# Reading the interface of a minibinder against a P-II family protein

The target is a bacterial protein of the nitrogen regulatory P-II family, and the binder is an 87-residue helical minibinder.

Target sequence: MKTVFIVYNQALTERVEHILDKLNIRGYSRWPQVQGRGSINGEPHQGTHTWPALNEAVLTVVEDAKVEELMTLLRRLNDKAEMQGLRAFIWDAEIGI

Starting binder sequence: SNEDSENSQAFKMVRRLKAIFKAMRKSGASLEDLKSLTEGALAELNTMLNVVDEDFDDYEAYVSNAEEALAIVQKYLDAVDAEIAAQ

Here is the predicted structure of the unmutated complex.
Amino acid sequence: MKTVFIVYNQALTERVEHILDKLNIRGYSRWPQVQGRGSINGEPHQGTHTWPALNEAVLTVVEDAKVEELMTLLRRLNDKAEMQGLRAFIWDAEIGI
Amino acid sequence: SNEDSENSQAFKMVRRLKAIFKAMRKSGASLEDLKSLTEGALAELNTMLNVVDEDFDDYEAYVSNAEEALAIVQKYLDAVDAEIAAQ
Repeated sequence: MKTVFIVYNQALTERVEHILDKLNIRGYSRWPQVQGRGSINGEPHQGTHTWPALNEAVLTVVEDAKVEELMTLLRRLNDKAEMQGLRAFIWDAEIGI
Repeated sequence: SNEDSENSQAFKMVRRLKAIFKAMRKSGASLEDLKSLTEGALAELNTMLNVVDEDFDDYEAYVSNAEEALAIVQKYLDAVDAEIAAQ
């Protein structure tokens, strides 16, 4: 099993949810508003917009067999997103309960 | 879902822009700050259109919502640009 943690700009919410549904990943926790400093893509702050960008986060545990396709779809999404992208982090999971 | 509903991310962004824009107007924000706010919202809506493809289950509703939201935000930007030009 792998834990996958995805942090993404709110513009990507519907696409991230679609990817999870497509892969039949139904068990996840979602933070609908995550405030932070700096952008996911490292956007410079000087002379920037006053629009307060919001991020979201998803935490899920998936079978190892799903990880490659999930990362392929998330990477493709991130490539299209340009300035408002995502990060995905993966580590081993021990299921306690 | 991405149906033509008030719960779409595109319409959530529009409502958020309207609330912040109104608050900034009341606080005496500069036209440059109002323009920058509106451009930021516009950029996120354009990203929504850039990342969608035709295999998305509710593609037509998603695109319709994002395009409708873009039109609203563009009207805000046009109004601010008109005020700047009148100075």

Every structure and binding outcome here is computed, and none is measured.

The site combines a target loop carrying T50, W51 and P52, a helix running from Q10 through K22, and a patch around L77, K80, A81 and Q84. The binder covers it mainly with helices 1 and 2, while the loop after helix 2 lies near target R15, H18, K22 and K80. Each round edits the best design so far, called the incumbent, and is judged against it.

## Round 1: R16->Q

The predicted outcome of R16->Q is a gain in binding. In binder helix 1, the arginine rests against target W51, P52 and L54 and hydrogen-bonds to the P52 backbone. Glutamine stays against W51 but bonds to target Q10, which binder Q9 now also engages. Elsewhere, binder D55 loses its salt bridge to target K22. The shorter, neutral amide may fit better into a polar network around Q10, and the edit is carried forward.

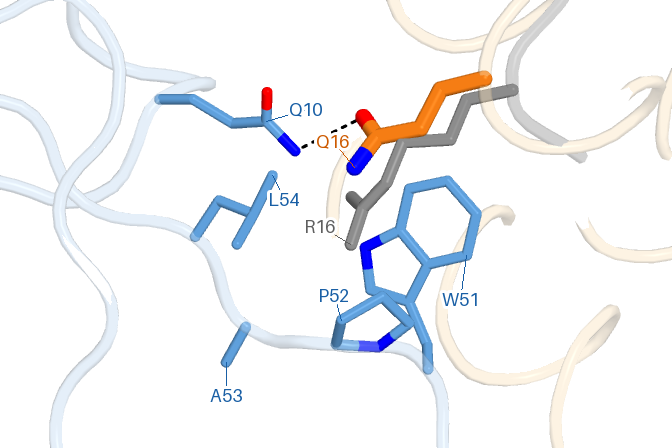
R16->Q near target Q10, W51, P52 and L54, with the old side chain in gray, the new one in orange and target residues in blue. The close-ups each come from a single predicted structure, whose polar contacts are dashed; the text follows the consensus of the predictions, so the two can differ.

## Round 2: M24->R and A43->L

Together, M24->R and A43->L make the design bind better in the model. M24, in helix 1, has no lasting contact, whereas arginine reaches the backbone of target H49 and T50 with hydrogen bonds. Position 43, in helix 2, only grazes target Q84 with either side chain. The new bonds are a tempting explanation, but neither edit is tested alone. Both join the incumbent.

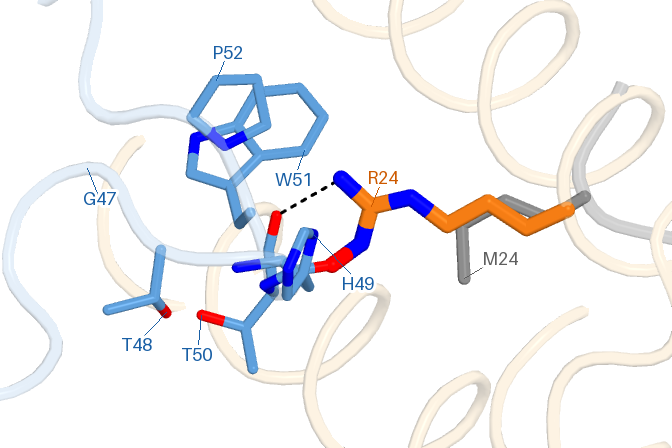
M24->R beside the target loop from G47 to P52.

## Round 3: E44->M

The predicted affinity of the E44->M variant comes out far behind the incumbent's. From helix 2, the glutamate hydrogen-bonds to target N9, Q10 and W51. Methionine lies against Q10 and W51 without those bonds, and binder Q9 also loses its bond to Q10. The target's amide and indole groups probably need a hydrogen-bond acceptor here, a role that methionine fills poorly.

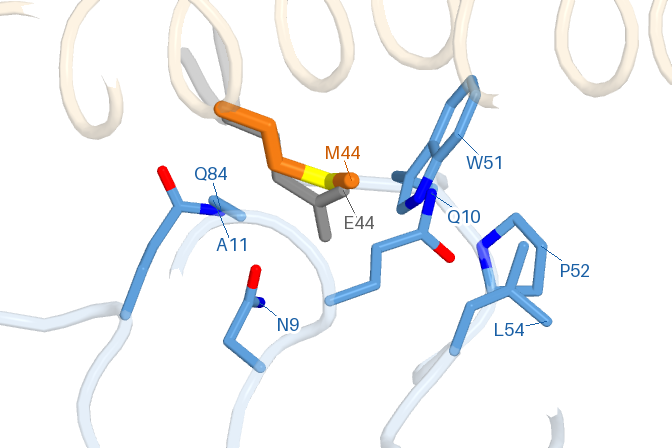
E44->M among target N9, Q10, A11 and W51.

## Round 4: E44->Y

E44->Y is expected to render the binder far less potent than the incumbent. Tyrosine leans on target Q10 and A11, giving up the glutamate's hydrogen bonds. Binder M13, Q16 and I20 gain contacts with target W51, but Q9 leaves target Q10, and binder K12 loses a salt bridge to target E56. The bulky ring seems to disturb the polar network more than the added contacts can repay.

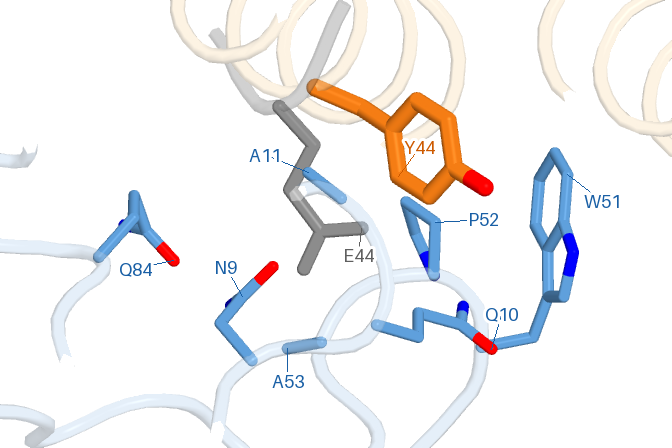
E44->Y with target N9, Q10, A11 and W51.

## Round 5: D55->Y

After D55->Y, the binder shows parity with the incumbent in predicted affinity. By now this loop aspartate only brushes target H18, and tyrosine finds no stable partner. An aromatic ring presumably adds little without a surface to lie on, and D55 stays.

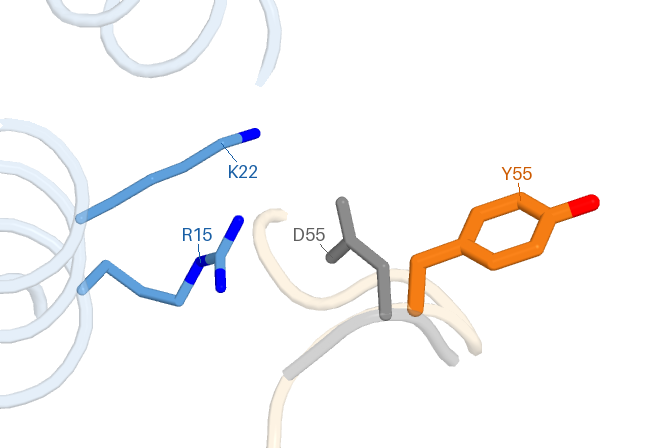
D55->Y with target R15 and K22.

## Round 6: L37->F

The computed outcome of L37->F is a loss of binding. In helix 2, leucine sits against target W51. Phenylalanine touches both W51 and P52, and binder D33 gains contact with target H49. These contacts do not explain the loss, although the larger, rigid ring may fit awkwardly against the target loop.

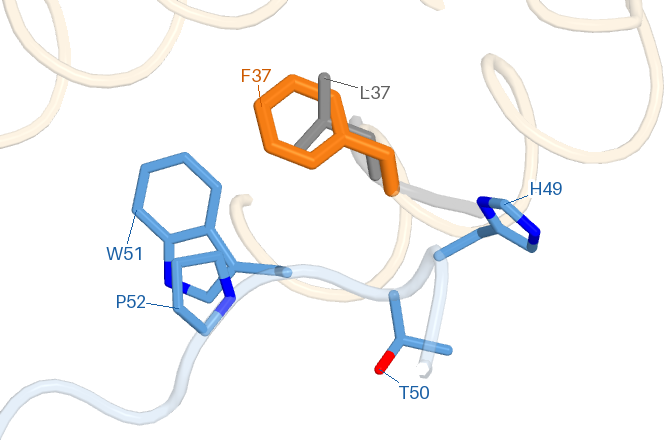
L37->F beside target H49, T50, W51 and P52.

## Round 7: L37->T

L37->T leaves the design binding about as well as before in the model. Threonine exchanges leucine's contact with target W51 for side-chain and backbone hydrogen bonds to target T50, while binder I20 picks up W51. Read with round 6, this suggests that the position tolerates polarity better than bulk. The incumbent keeps leucine.

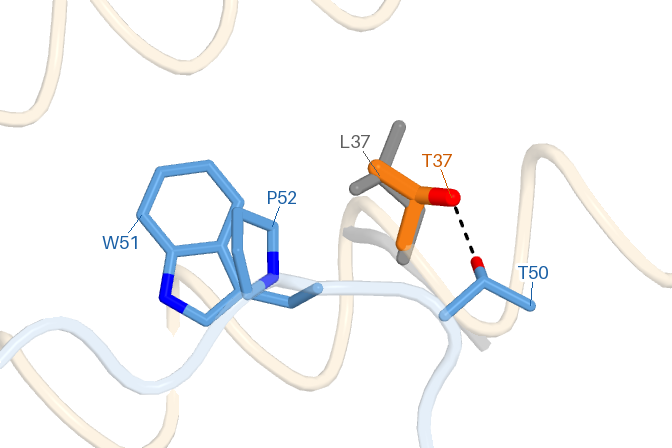
L37->T beside target T50, W51 and P52.

## Round 8: V51->Q and Y62->R

With V51->Q and Y62->R, predicted affinity comes out behind the incumbent's. V51, at the end of helix 2, nestles among target L12, R15, L77, K80 and A81, of which glutamine retains only L12 and L77. In helix 3, arginine replaces the tyrosine's packing against target E14 with a salt bridge. Binder D53 loses its bridge to target K80, while D55 gains one to target R15. A polar group may suit the valine's largely nonpolar pocket poorly, but the effects of the two edits cannot be separated. Neither is kept.

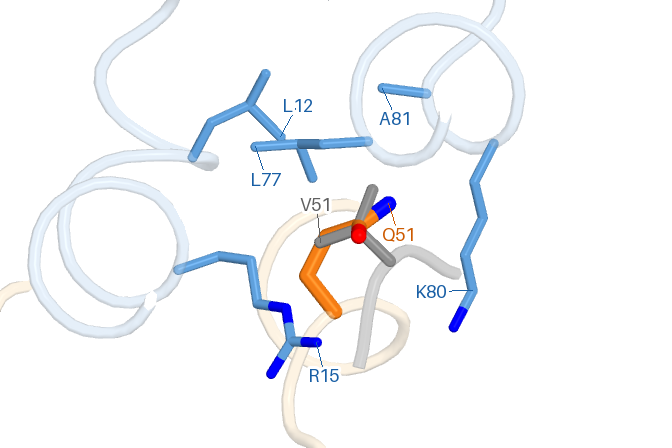
V51->Q among target L12, R15, L77, K80 and A81.

## Round 9: E44->Q

E44->Q is predicted to render the binder less potent than the incumbent. Glutamine has nearly the shape of glutamate and preserves hydrogen bonds to target Q10 and W51, but it loses hold of N9. The penalty is milder than with methionine or tyrosine, as might follow from keeping part of the network. The N9 contact, the negative charge or both probably matter.

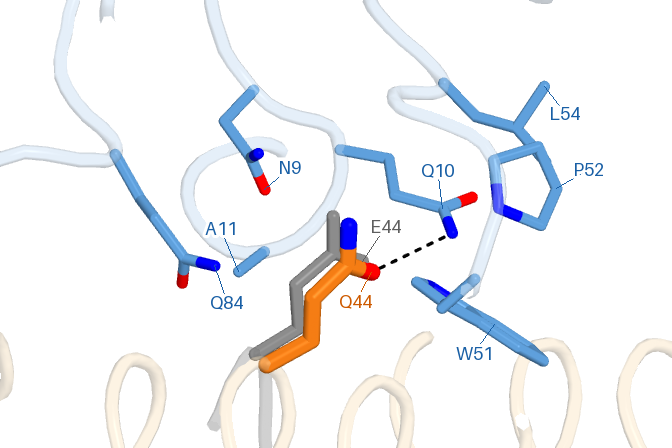
E44->Q near target N9, Q10 and W51.

## Round 10: E44->Y and Y62->K

After E44->Y and Y62->K, the binder shows a large loss in computed affinity. Tyrosine again forfeits the bonds to target N9, Q10 and W51, and lysine turns the packing against target E14 into a salt bridge. The binder shifts on the target, bringing its E3 near the like-charged E14 and pulling Q9 off target Q10. Since E44->Y alone is very costly, it is the likely cause, and the lysine does not rescue it.

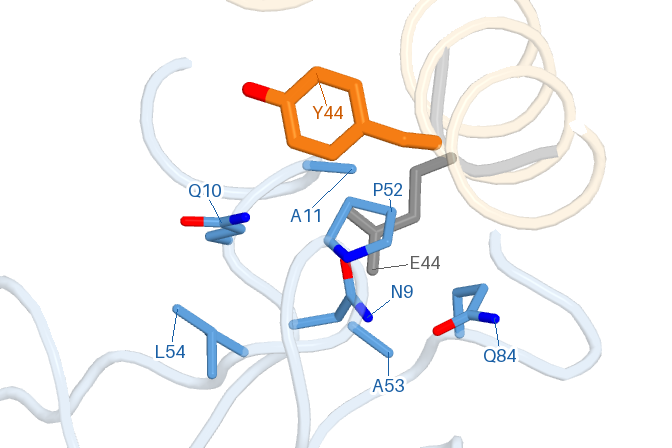
E44->Y near target N9, Q10, A11 and P52.

## Round 11: M48->I

The predicted outcome of M48->I is no real change in binding. Both side chains reach from helix 2 to target A11, though binder F56 slips off target E14 in the variant. Either hydrophobic shape appears adequate to cover the small alanine, and methionine stays.

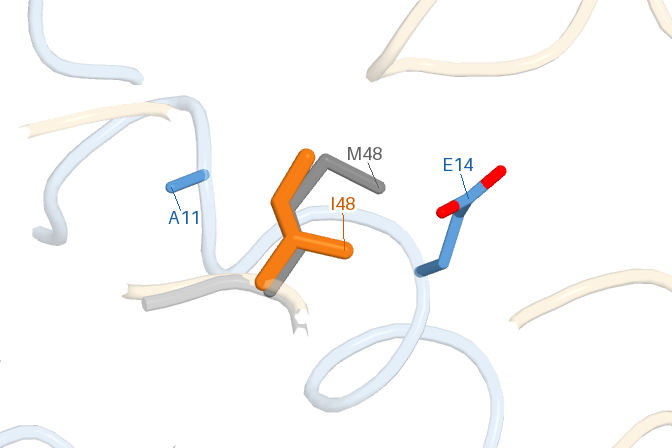
M48->I with target A11 and E14.

## Round 12: S36->D

S36->D makes little difference to modelled binding. In the incumbent, this helix 2 serine only skims target T50. Aspartate makes fuller contact but forms no salt bridge, which may be why its charge brings no benefit. The edit is set aside.

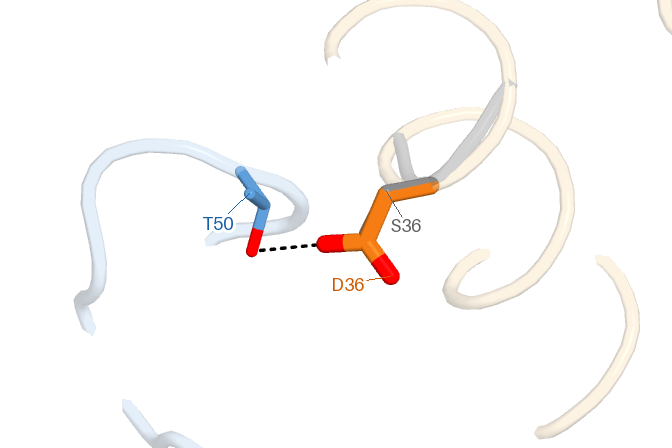
S36->D beside target T50.

## Round 13: R24->S and D53->G

With R24->S and D53->G, predicted affinity comes out even with the incumbent's. Serine gives up the arginine's bonds to the backbone of target H49 and T50, and glycine removes the loop aspartate's salt bridges to target R15 and K80. Binder M13 and I20 meanwhile settle against target W51. That packing may compensate, or the lost polar contacts may be worth little, so R24 should not be assumed to explain round 2. The incumbent is unchanged.

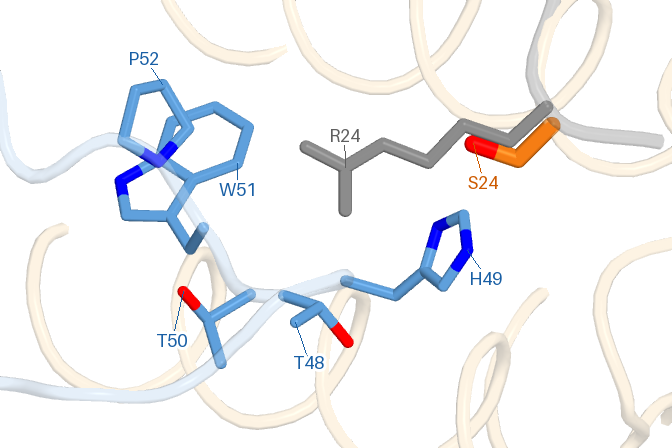
R24->S beside the target loop from T48 to P52.

## Round 14: A41->P and F56->Y

A41->P and F56->Y are expected to leave the binder about as potent as the incumbent. Proline keeps the alanine's contact with target W51, which binder I20 also gains. In the loop, tyrosine keeps the phenylalanine's contacts with target R15 and H18 but loses E14. Proline usually strains a helix, yet placing it in helix 2 carries no evident net cost in this pair. Neither edit is kept.

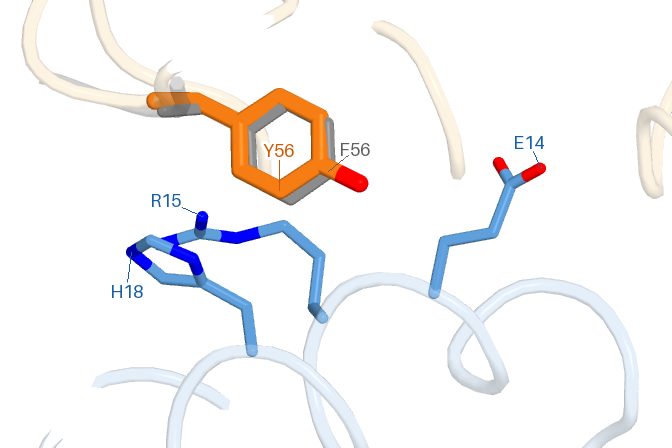
F56->Y with target E14, R15 and H18.

## Round 15: D57->T

After D57->T, computed affinity is level with the incumbent's. Either loop residue has only a glancing contact with target H18, so the position probably lies too far toward the rim for this swap to matter. D57 remains.

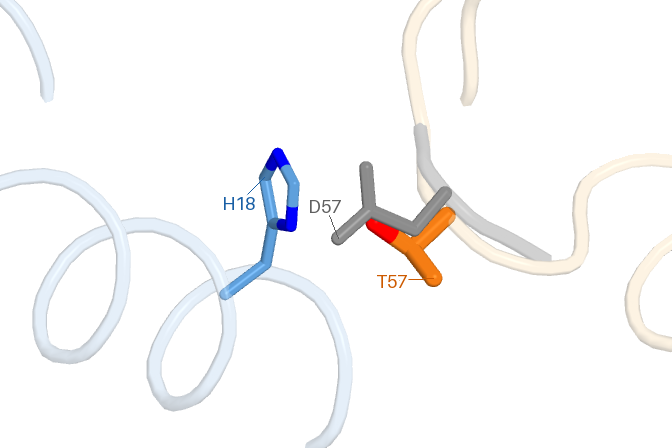
D57->T near target H18.

## Round 16: F56->E

The predicted outcome of F56->E is a gain in binding. Phenylalanine lies across target E14, R15 and H18, whereas glutamate hydrogen-bonds to H18 and forms a salt bridge with target K22. Target R15 changes partners, losing its bonds to binder V51 and D53 while gaining a salt bridge with D58 and contact with Y62. Binder K12 also loses its bridge to the target's own E56. An acid plausibly complements this basic helix face better than a ring does, and the edit is kept.

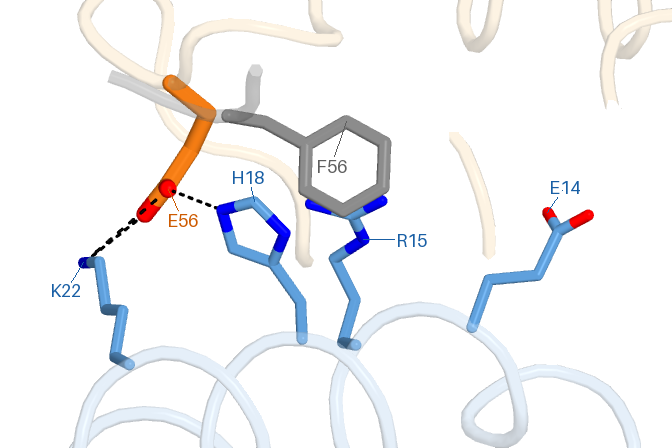
F56->E with target E14, R15, H18 and K22.

## What the target wants from a binder

The best design carries R16->Q, M24->R, A43->L and F56->E. It is predicted to bind far better than the starting design, and its interface is modelled with confidence.

Final binder sequence: SNEDSENSQAFKMVRQLKAIFKARRKSGASLEDLKSLTEGALLELNTMLNVVDEDEDDYEAYVSNAEEALAIVQKYLDAVDAEIAAQ

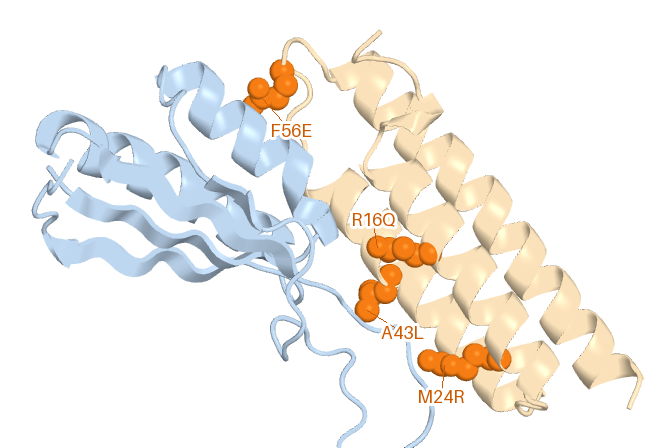
The final complex, with the target in pale blue, the binder in pale orange and the side chains that differ from the start as orange spheres.

Above all, the predictions favor glutamate at binder position 44, bonded to target N9, Q10 and W51. Around it, glutamines at 9 and 16 engage target Q10, and the nonpolar binder residues L17, L37 and A41 enclose target W51. Binder T47 and a hydrophobic residue at 48 cover target A11. A compact nonpolar side chain at 51 appears to suit the pocket by target L12 and L77, though that evidence comes from paired edits. In the binder loop, glutamate is favored over an aromatic ring at 56, facing target H18 and K22.

The predictions argue against replacing E44, even with glutamine, against phenylalanine at 37, and against combining Q51 with R62. Binder R24 and L43 are supported only as a pair, while the swaps tried at peripheral positions 36, 55 and 57 offer no predicted gain.